The binder covers a patch of 6-carboxy-5,6,7,8-tetrahydropterin synthase, from Pseudomonadota, where strands meet loops and short helices. The surface is rich in histidine, with methionine, phenylalanine, leucine and alanine set among polar and charged side chains.

The target sequence is: MTLSITKEFRFDAAHFLPTAPKGHPNSRMHGHSFTAAVTLAGAPDPAKGWIRDFADVDAAVADLRARLDHHLLNEIKGLELPTLERLARFIFDELKGALPEIAYVTVSRHSLGESATYRRA

The starting design, a minibinder of 71 residues, is: GFRLIKEASKRMRVYEFKGKTIGVAPDPENPNEPSFILFDGDDEDLYDVIDDEEDKKELKELGKEVLEEIR

Backbone model:
Amino acid sequence: MTLSITKEFRFDAAHFLPTAPKGHPNSRMHGHSFTAAVTLAGAPDPAKGWIRDFADVDAAVADLRARLDHHLLNEIKGLELPTLERLARFIFDELKGALPEIAYVTVSRHSLGESATYRRA
Amino acid sequence: GFRLIKEASKRMRVYEFKGKTIGVAPDPENPNEPSFILFDGDDEDLYDVIDDEEDKKELKELGKEVLEEIR
């Protein structure tokens, strides 16, 4: 059976939903603190004992975090309508090249108790 | 004062103020007016959480400066 490892990173970003009705709170620009939890799954390497070296995970995450943190998400291609669901998928898609072991991503707004998970079948 | 810490966005400037990280950008519904974003808040409007009147005046002036700069 497979094991999994998870790396979390936090970023603060601004966003608004252009499809929200006028006067809806989401039609205005807001800032949120987000936590992204990136989970890799697989059999550990028999010699090393890990699924993937966390140093590699840290490097991939750091590059992506720098592109999200303190940015307006709406200006990022693929996040023009930056729902939590789309953000989870975006993070997954951006990391899957460097981290092919990636199984799913959960993005949370802990202050609001909200989260979305993207998993590719 | 407000200290500029990032110009990463085309339409937003990011500042540090009294331990808070804030964004200043045109209001998407009213582009001639500024929006004040508290990045690490719970969707709170920054203008509503500042209770010092001199700080509010400084923030309003900063908003005007950012809108002129982004034009």

Every structure here is a prediction, and every binding outcome is inferred from those structures rather than measured.

At the start, binder Ala25, Pro28 and Ile37 gather around target Met29, while binder Phe39 pairs its backbone with that of target His32. Binder residues from Lys6 to Met12 run along the target between Asp69 and Glu75. Each variant is built on and compared with the template, the best design so far.

Ser35Ala, in the binder's fourth strand, is predicted to be neutral. The serine only grazes target Met29, and the alanine makes no consistent contact, so the hydroxyl seems to contribute little. The template keeps Ser35.

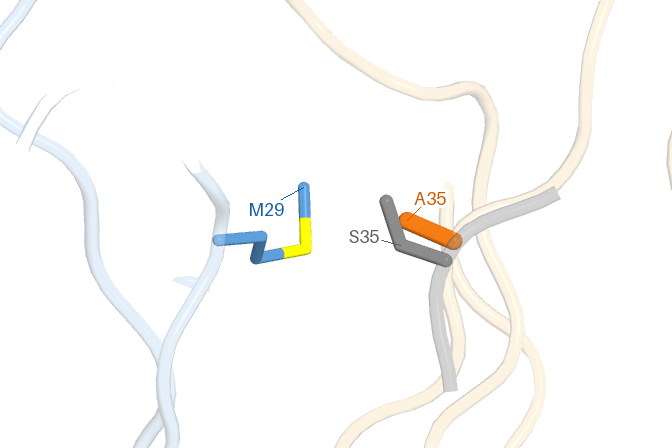
Ser35Ala beside target Met29, with the old side chain in gray, the new one in orange and the target in blue. Dashes in these pictures mark polar contacts in a single prediction; the description keeps to bonds found in a majority of the models.

The loop replacement Asp43Gln is predicted to be tolerated, without benefit. Aspartate rests against target His30, whereas the longer glutamine contacts target His30 and His32 and hydrogen-bonds to Asn26 and His30. Binder Val14 meanwhile loses its packing with target His70. The added bonds may do little more than replace bonds to water, and Asp43 stays.

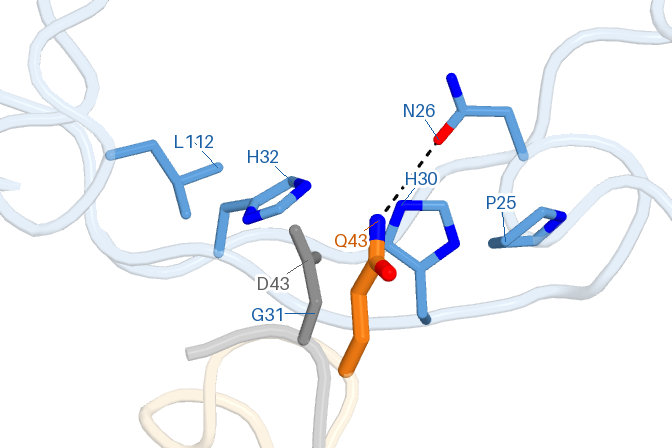
Asp43Gln among target residues including Asn26, His30 and His32.

In the fourth strand, Ile37Phe is predicted to be beneficial. Isoleucine lies against target Met29 and His30, and phenylalanine keeps both while reaching Ala14 and Gly31. The broad ring probably covers this patch more fully, with the small target residues leaving room for it. The gain comes despite lost hydrogen bonds from binder Lys6 to target Asp69 and from binder Asp42 to target Ser111, and lost packing between binder Val14 and target His70. This variant becomes the template.

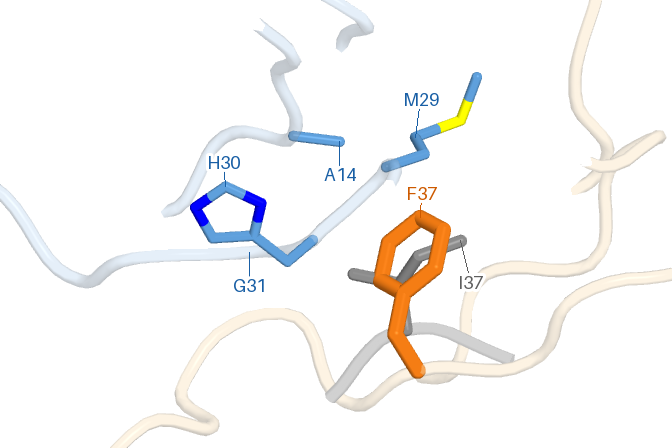
Ile37Phe with target Ala14, Met29, His30 and Gly31.

Lys10His, in a binder loop, is predicted to be deleterious. The lysine's backbone hydrogen-bonds to target Glu75, which the histidine merely brushes, and neighbouring Arg11 comes away from target Leu72. A side chain can influence backbone shape, so histidine may shift this loop. The hydrogen bonds of binder Lys6 and Asp42 return without compensating, and Lys10 is retained.

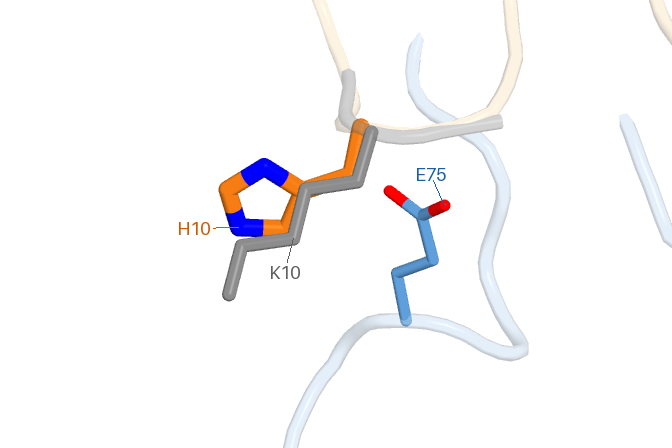
Lys10His next to target Glu75.

Together, Val14Ile in the second strand and Phe37Tyr in the fourth are predicted to be severely damaging. In the template, Val14 has marginal contact with target His70, and Phe37 covers the patch around target Met29. The variant cannot be placed reliably on the target, so its contacts are unknown. A hydroxyl on a closely packed ring could be hard to accommodate, but either replacement may be responsible, and neither is kept.

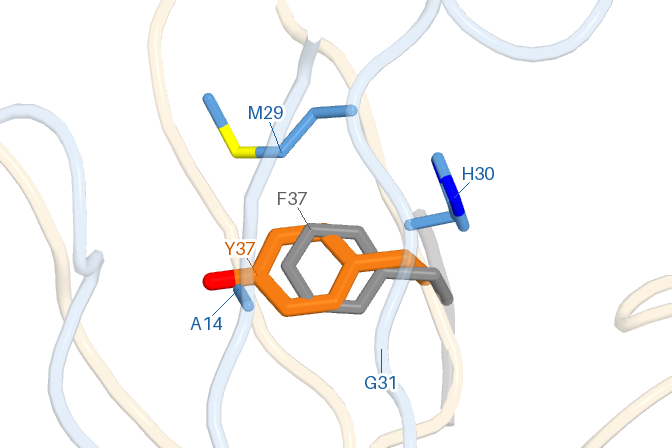
Phe37Tyr with target Ala14, Met29, His30 and Gly31.

Asp40Tyr, in the loop after the fourth strand, is predicted to be deleterious. Aspartate sits at the edge of contact with target Asp12 and Ser33, and tyrosine settles against Asp12. Adding contact and removing a negative charge near another might seem helpful, so the contacts do not explain the result. The template is unchanged.

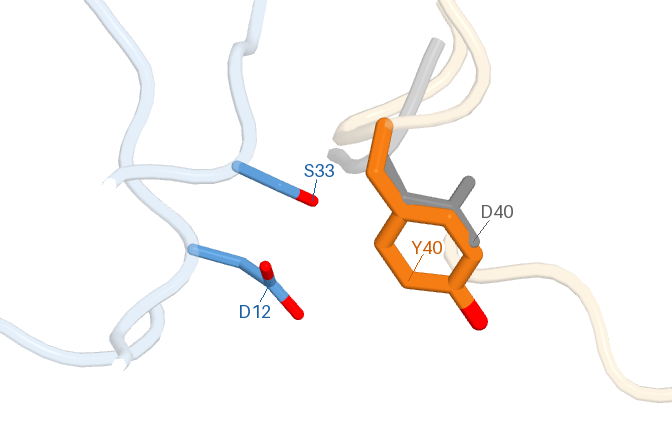
Asp40Tyr near target Asp12 and Ser33.

One position along, Gly41Gln is predicted to be neutral. Glycine skims target Gly31, and glutamine makes similarly faint contact with target His30 and Gly31. There appears to be room for a side chain but little for it to grip, and glycine remains.

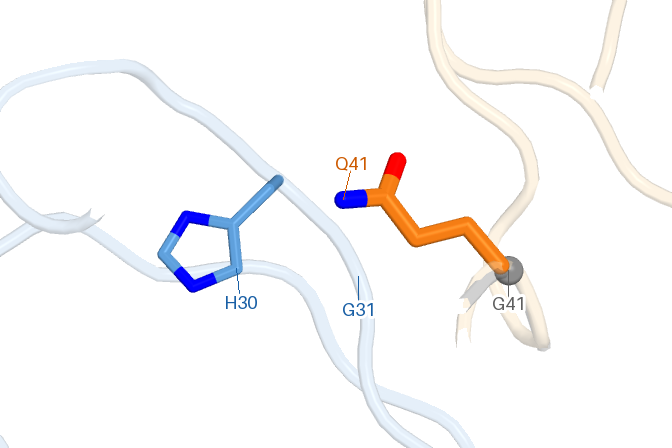
Gly41Gln beside target His30 and Gly31.

In the same loop, Phe39Met is predicted to be tolerated, with no clear gain. Both residues pack against target Asp12, Ala13, Ala14 and His70, and both form the backbone hydrogen bond with target His32. A flexible hydrophobic chain can apparently do the work of the ring here. The template keeps phenylalanine.

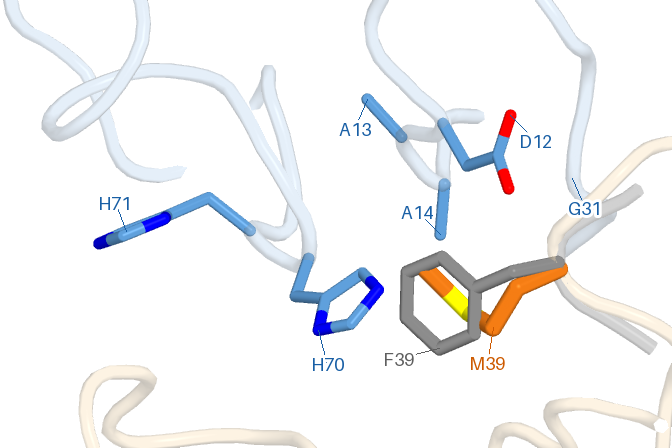
Phe39Met among target residues including Asp12, Ala13, Ala14 and His70.

Ala25Trp, in the third strand, is predicted to be strongly deleterious. The alanine's methyl group touches target Met29, and with tryptophan no dependable arrangement of the complex emerges. The likely cause is crowding, since a strand this close to the target has little space for an indole. Ala25 stays.

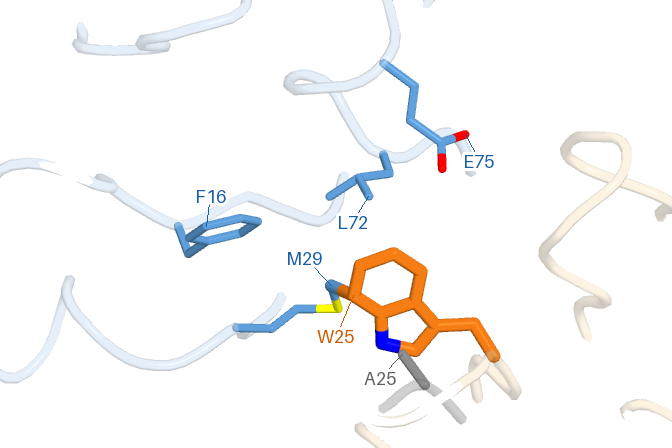
Ala25Trp with target Phe16, Met29, Leu72 and Glu75.

Combining Lys6Arg in the first strand with Ser9Arg in the following loop is predicted to be highly damaging. Template Lys6 leans on target His70, and Ser9 hydrogen-bonds to target Glu75. The variant's position is too uncertain for contacts to be read. Arginine might seem a natural partner for glutamate, yet it may not fit where serine does. The two effects cannot be separated, and both replacements are dropped.

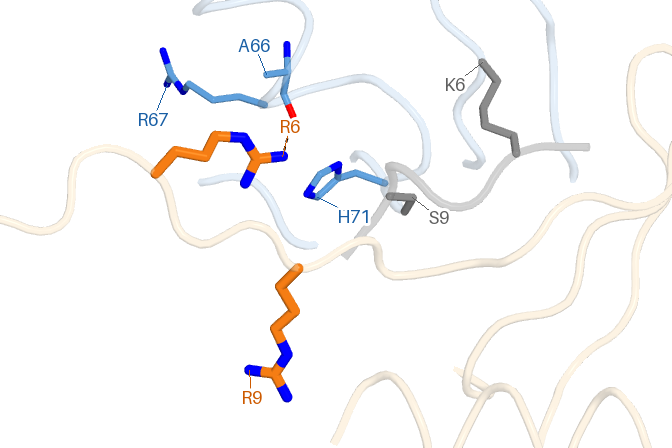
Lys6Arg and Ser9Arg, with the old binder laid onto the new pose, near target Ala66, Arg67 and His71.

Leu38Asp, in the fourth strand, is predicted to be strongly deleterious. Either residue scarcely reaches target Gly31. Elsewhere, binder Asp42 loses a hydrogen bond to target His32, while binder Lys6 gains one to the backbone of target Asp69. That exchange hardly accounts for so large an effect. Aspartate is charged and a poor strand former, so it may unsettle the segment carrying binder Phe37 and Phe39. Leucine is retained.

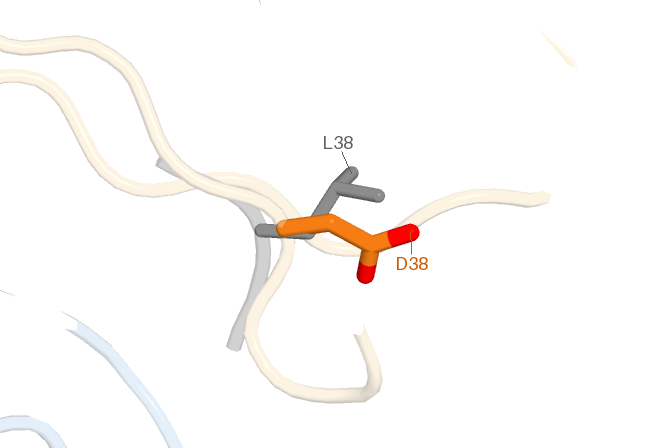
Leu38Asp, with no target residue close enough to be drawn.

The loop replacement Asp40Leu is predicted to be damaging. Like tyrosine, leucine exchanges faint contacts with target Asp12 and Ser33 for firmer packing against Asp12. Binder Asp42 gains a hydrogen bond to target Ser111, and binder Thr21 loses its packing with target His70. Both variants suggest that a bulky, largely nonpolar side chain is ill suited to this polar spot, and the template stands.

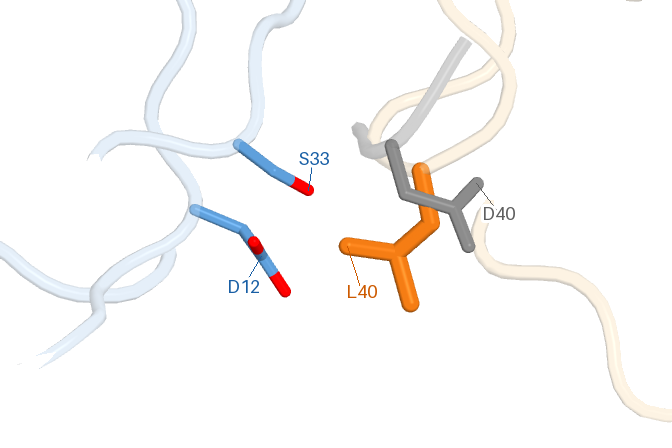
Asp40Leu near target Asp12 and Ser33.

Thr21Ser in the third strand, paired with Asp40Ser, is predicted to be advantageous. Ser21 preserves the threonine's contact with target His70 and adds a hydrogen bond to it. Ser40 stays lightly in touch with target Ser33 and no longer reaches Asp12. The benefit could come from the new bond, from removing a negative charge near target Asp12, or from both. Both serines enter the template.

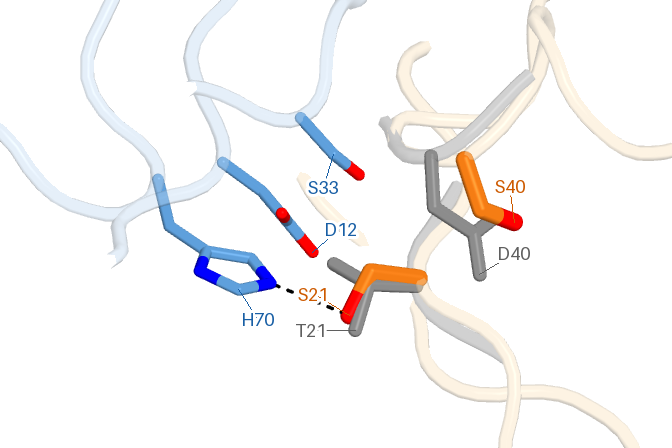
Thr21Ser and Asp40Ser with target Asp12, Ser33 and His70.

Pro28Ile, in the loop after the third strand, is predicted to be beneficial. Proline and isoleucine both meet target Phe16 and Met29, and binder Glu29 gives up its packing against target Ser27. The contacts alone therefore show no reason for the gain, although a branched hydrocarbon may fit these two nonpolar partners more closely, or the loop may relax without proline. Ile28 is carried forward.

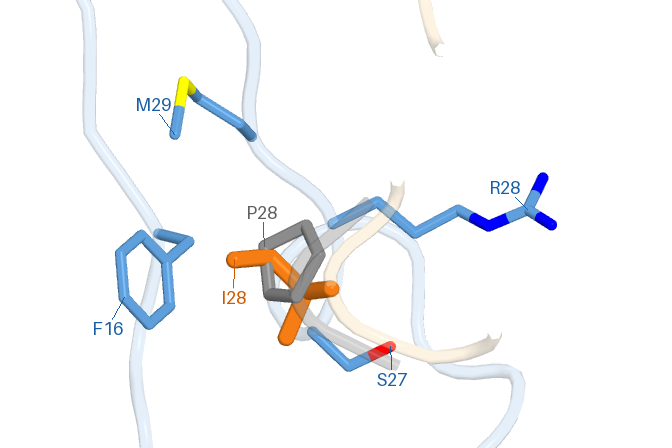
Pro28Ile with target Phe16, Ser27, Arg28 and Met29.

The two loop replacements Ile28Gln and Phe39Gln are together predicted to be severely damaging. Gln28 still contacts target Phe16 and Met29, adding Arg28 and a hydrogen bond to the Met29 backbone. Gln39 keeps the backbone bond with target His32 but loses the packing against target Asp12, Ala13, Ala14 and His70. Binder Glu29 also loses its hydrogen bonds to target Gly23 and Ser27. Since methionine is tolerated at binder position 39, lost hydrophobic packing there is a plausible cause, though neither glutamine is tested alone. Neither is adopted.

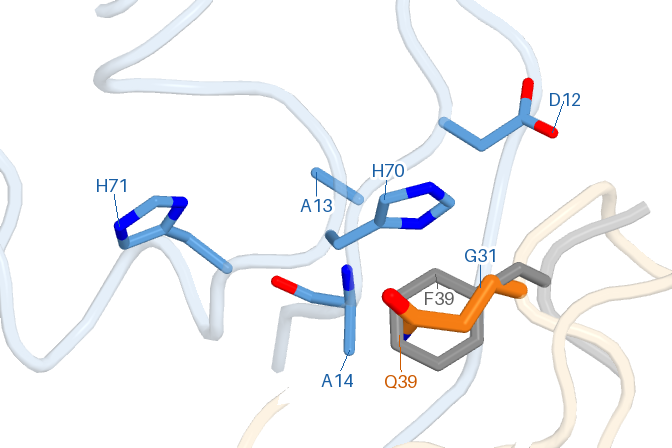
Phe39Gln among target residues including Asp12, Ala13, Ala14 and His70.

Phe37Ile, which restores the starting residue in the fourth strand, is predicted to be strongly deleterious. Isoleucine holds target Met29 and His30 but falls short of Ala14 and Gly31. Binder Met12 picks up target Ala14 while letting go of Met29. This single reversal supports the inference that the ring's wider coverage matters, and Phe37 stays.

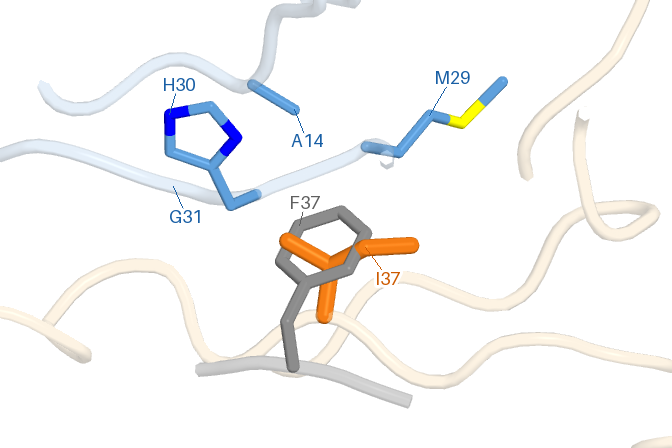
Phe37Ile with target Ala14, Met29, His30 and Gly31.

At the same position, Phe37Val is predicted to be highly damaging. Valine likewise reaches only target Met29 and His30, and binder Glu29 loses its bond to the backbone of target Gly23. New contacts elsewhere, including a salt bridge from binder Arg11 to target Glu75, do not make up the difference. Smaller, branched side chains seem unable to stand in for the ring, and the template is unchanged.

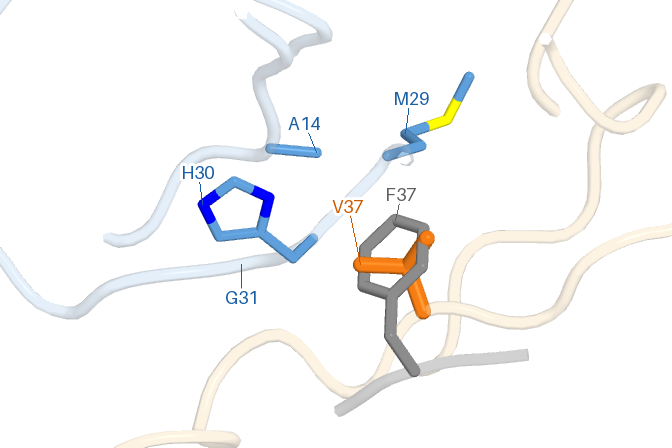
Phe37Val with target Ala14, Met29, His30 and Gly31.

The best design overall carries Thr21Ser, Pro28Ile, Ile37Phe and Asp40Ser. Together these are predicted to be highly advantageous over the start, and the interface is modelled with confidence.

Its sequence is: GFRLIKEASKRMRVYEFKGKSIGVAPDIENPNEPSFFLFSGDDEDLYDVIDDEEDKKELKELGKEVLEEIR

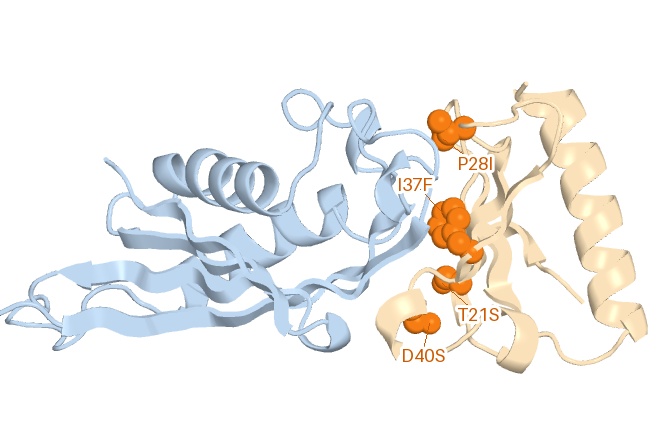
The whole final complex, with the target in pale blue, the binder in pale orange and the side chains that differ from the start as orange spheres.

The predictions favor a binder that surrounds target Met29 and Ala14 with nonpolar side chains of well-matched size. That means phenylalanine at binder position 37, isoleucine at 28 against target Phe16 and Met29, and a small residue such as alanine at 25. Binder position 39 accepts phenylalanine or methionine, with its backbone paired to target His32. Around this centre, the favored design keeps binder Ser9 and the Lys10 backbone bonded to target Glu75. It also has serines at binder positions 21 and 40, supported only as a pair. The replacements tried at binder positions 35, 41 and 43 make little difference.

On the binder, the predictions argue against isoleucine or valine at 37, tryptophan at 25, bulky side chains at 40, histidine at 10 and aspartate at 38, even though that last position hardly meets the target. Three combinations are also disfavored, with the blame within each unresolved: Val14Ile with Phe37Tyr, arginines at 6 and 9, and glutamines at 28 and 39.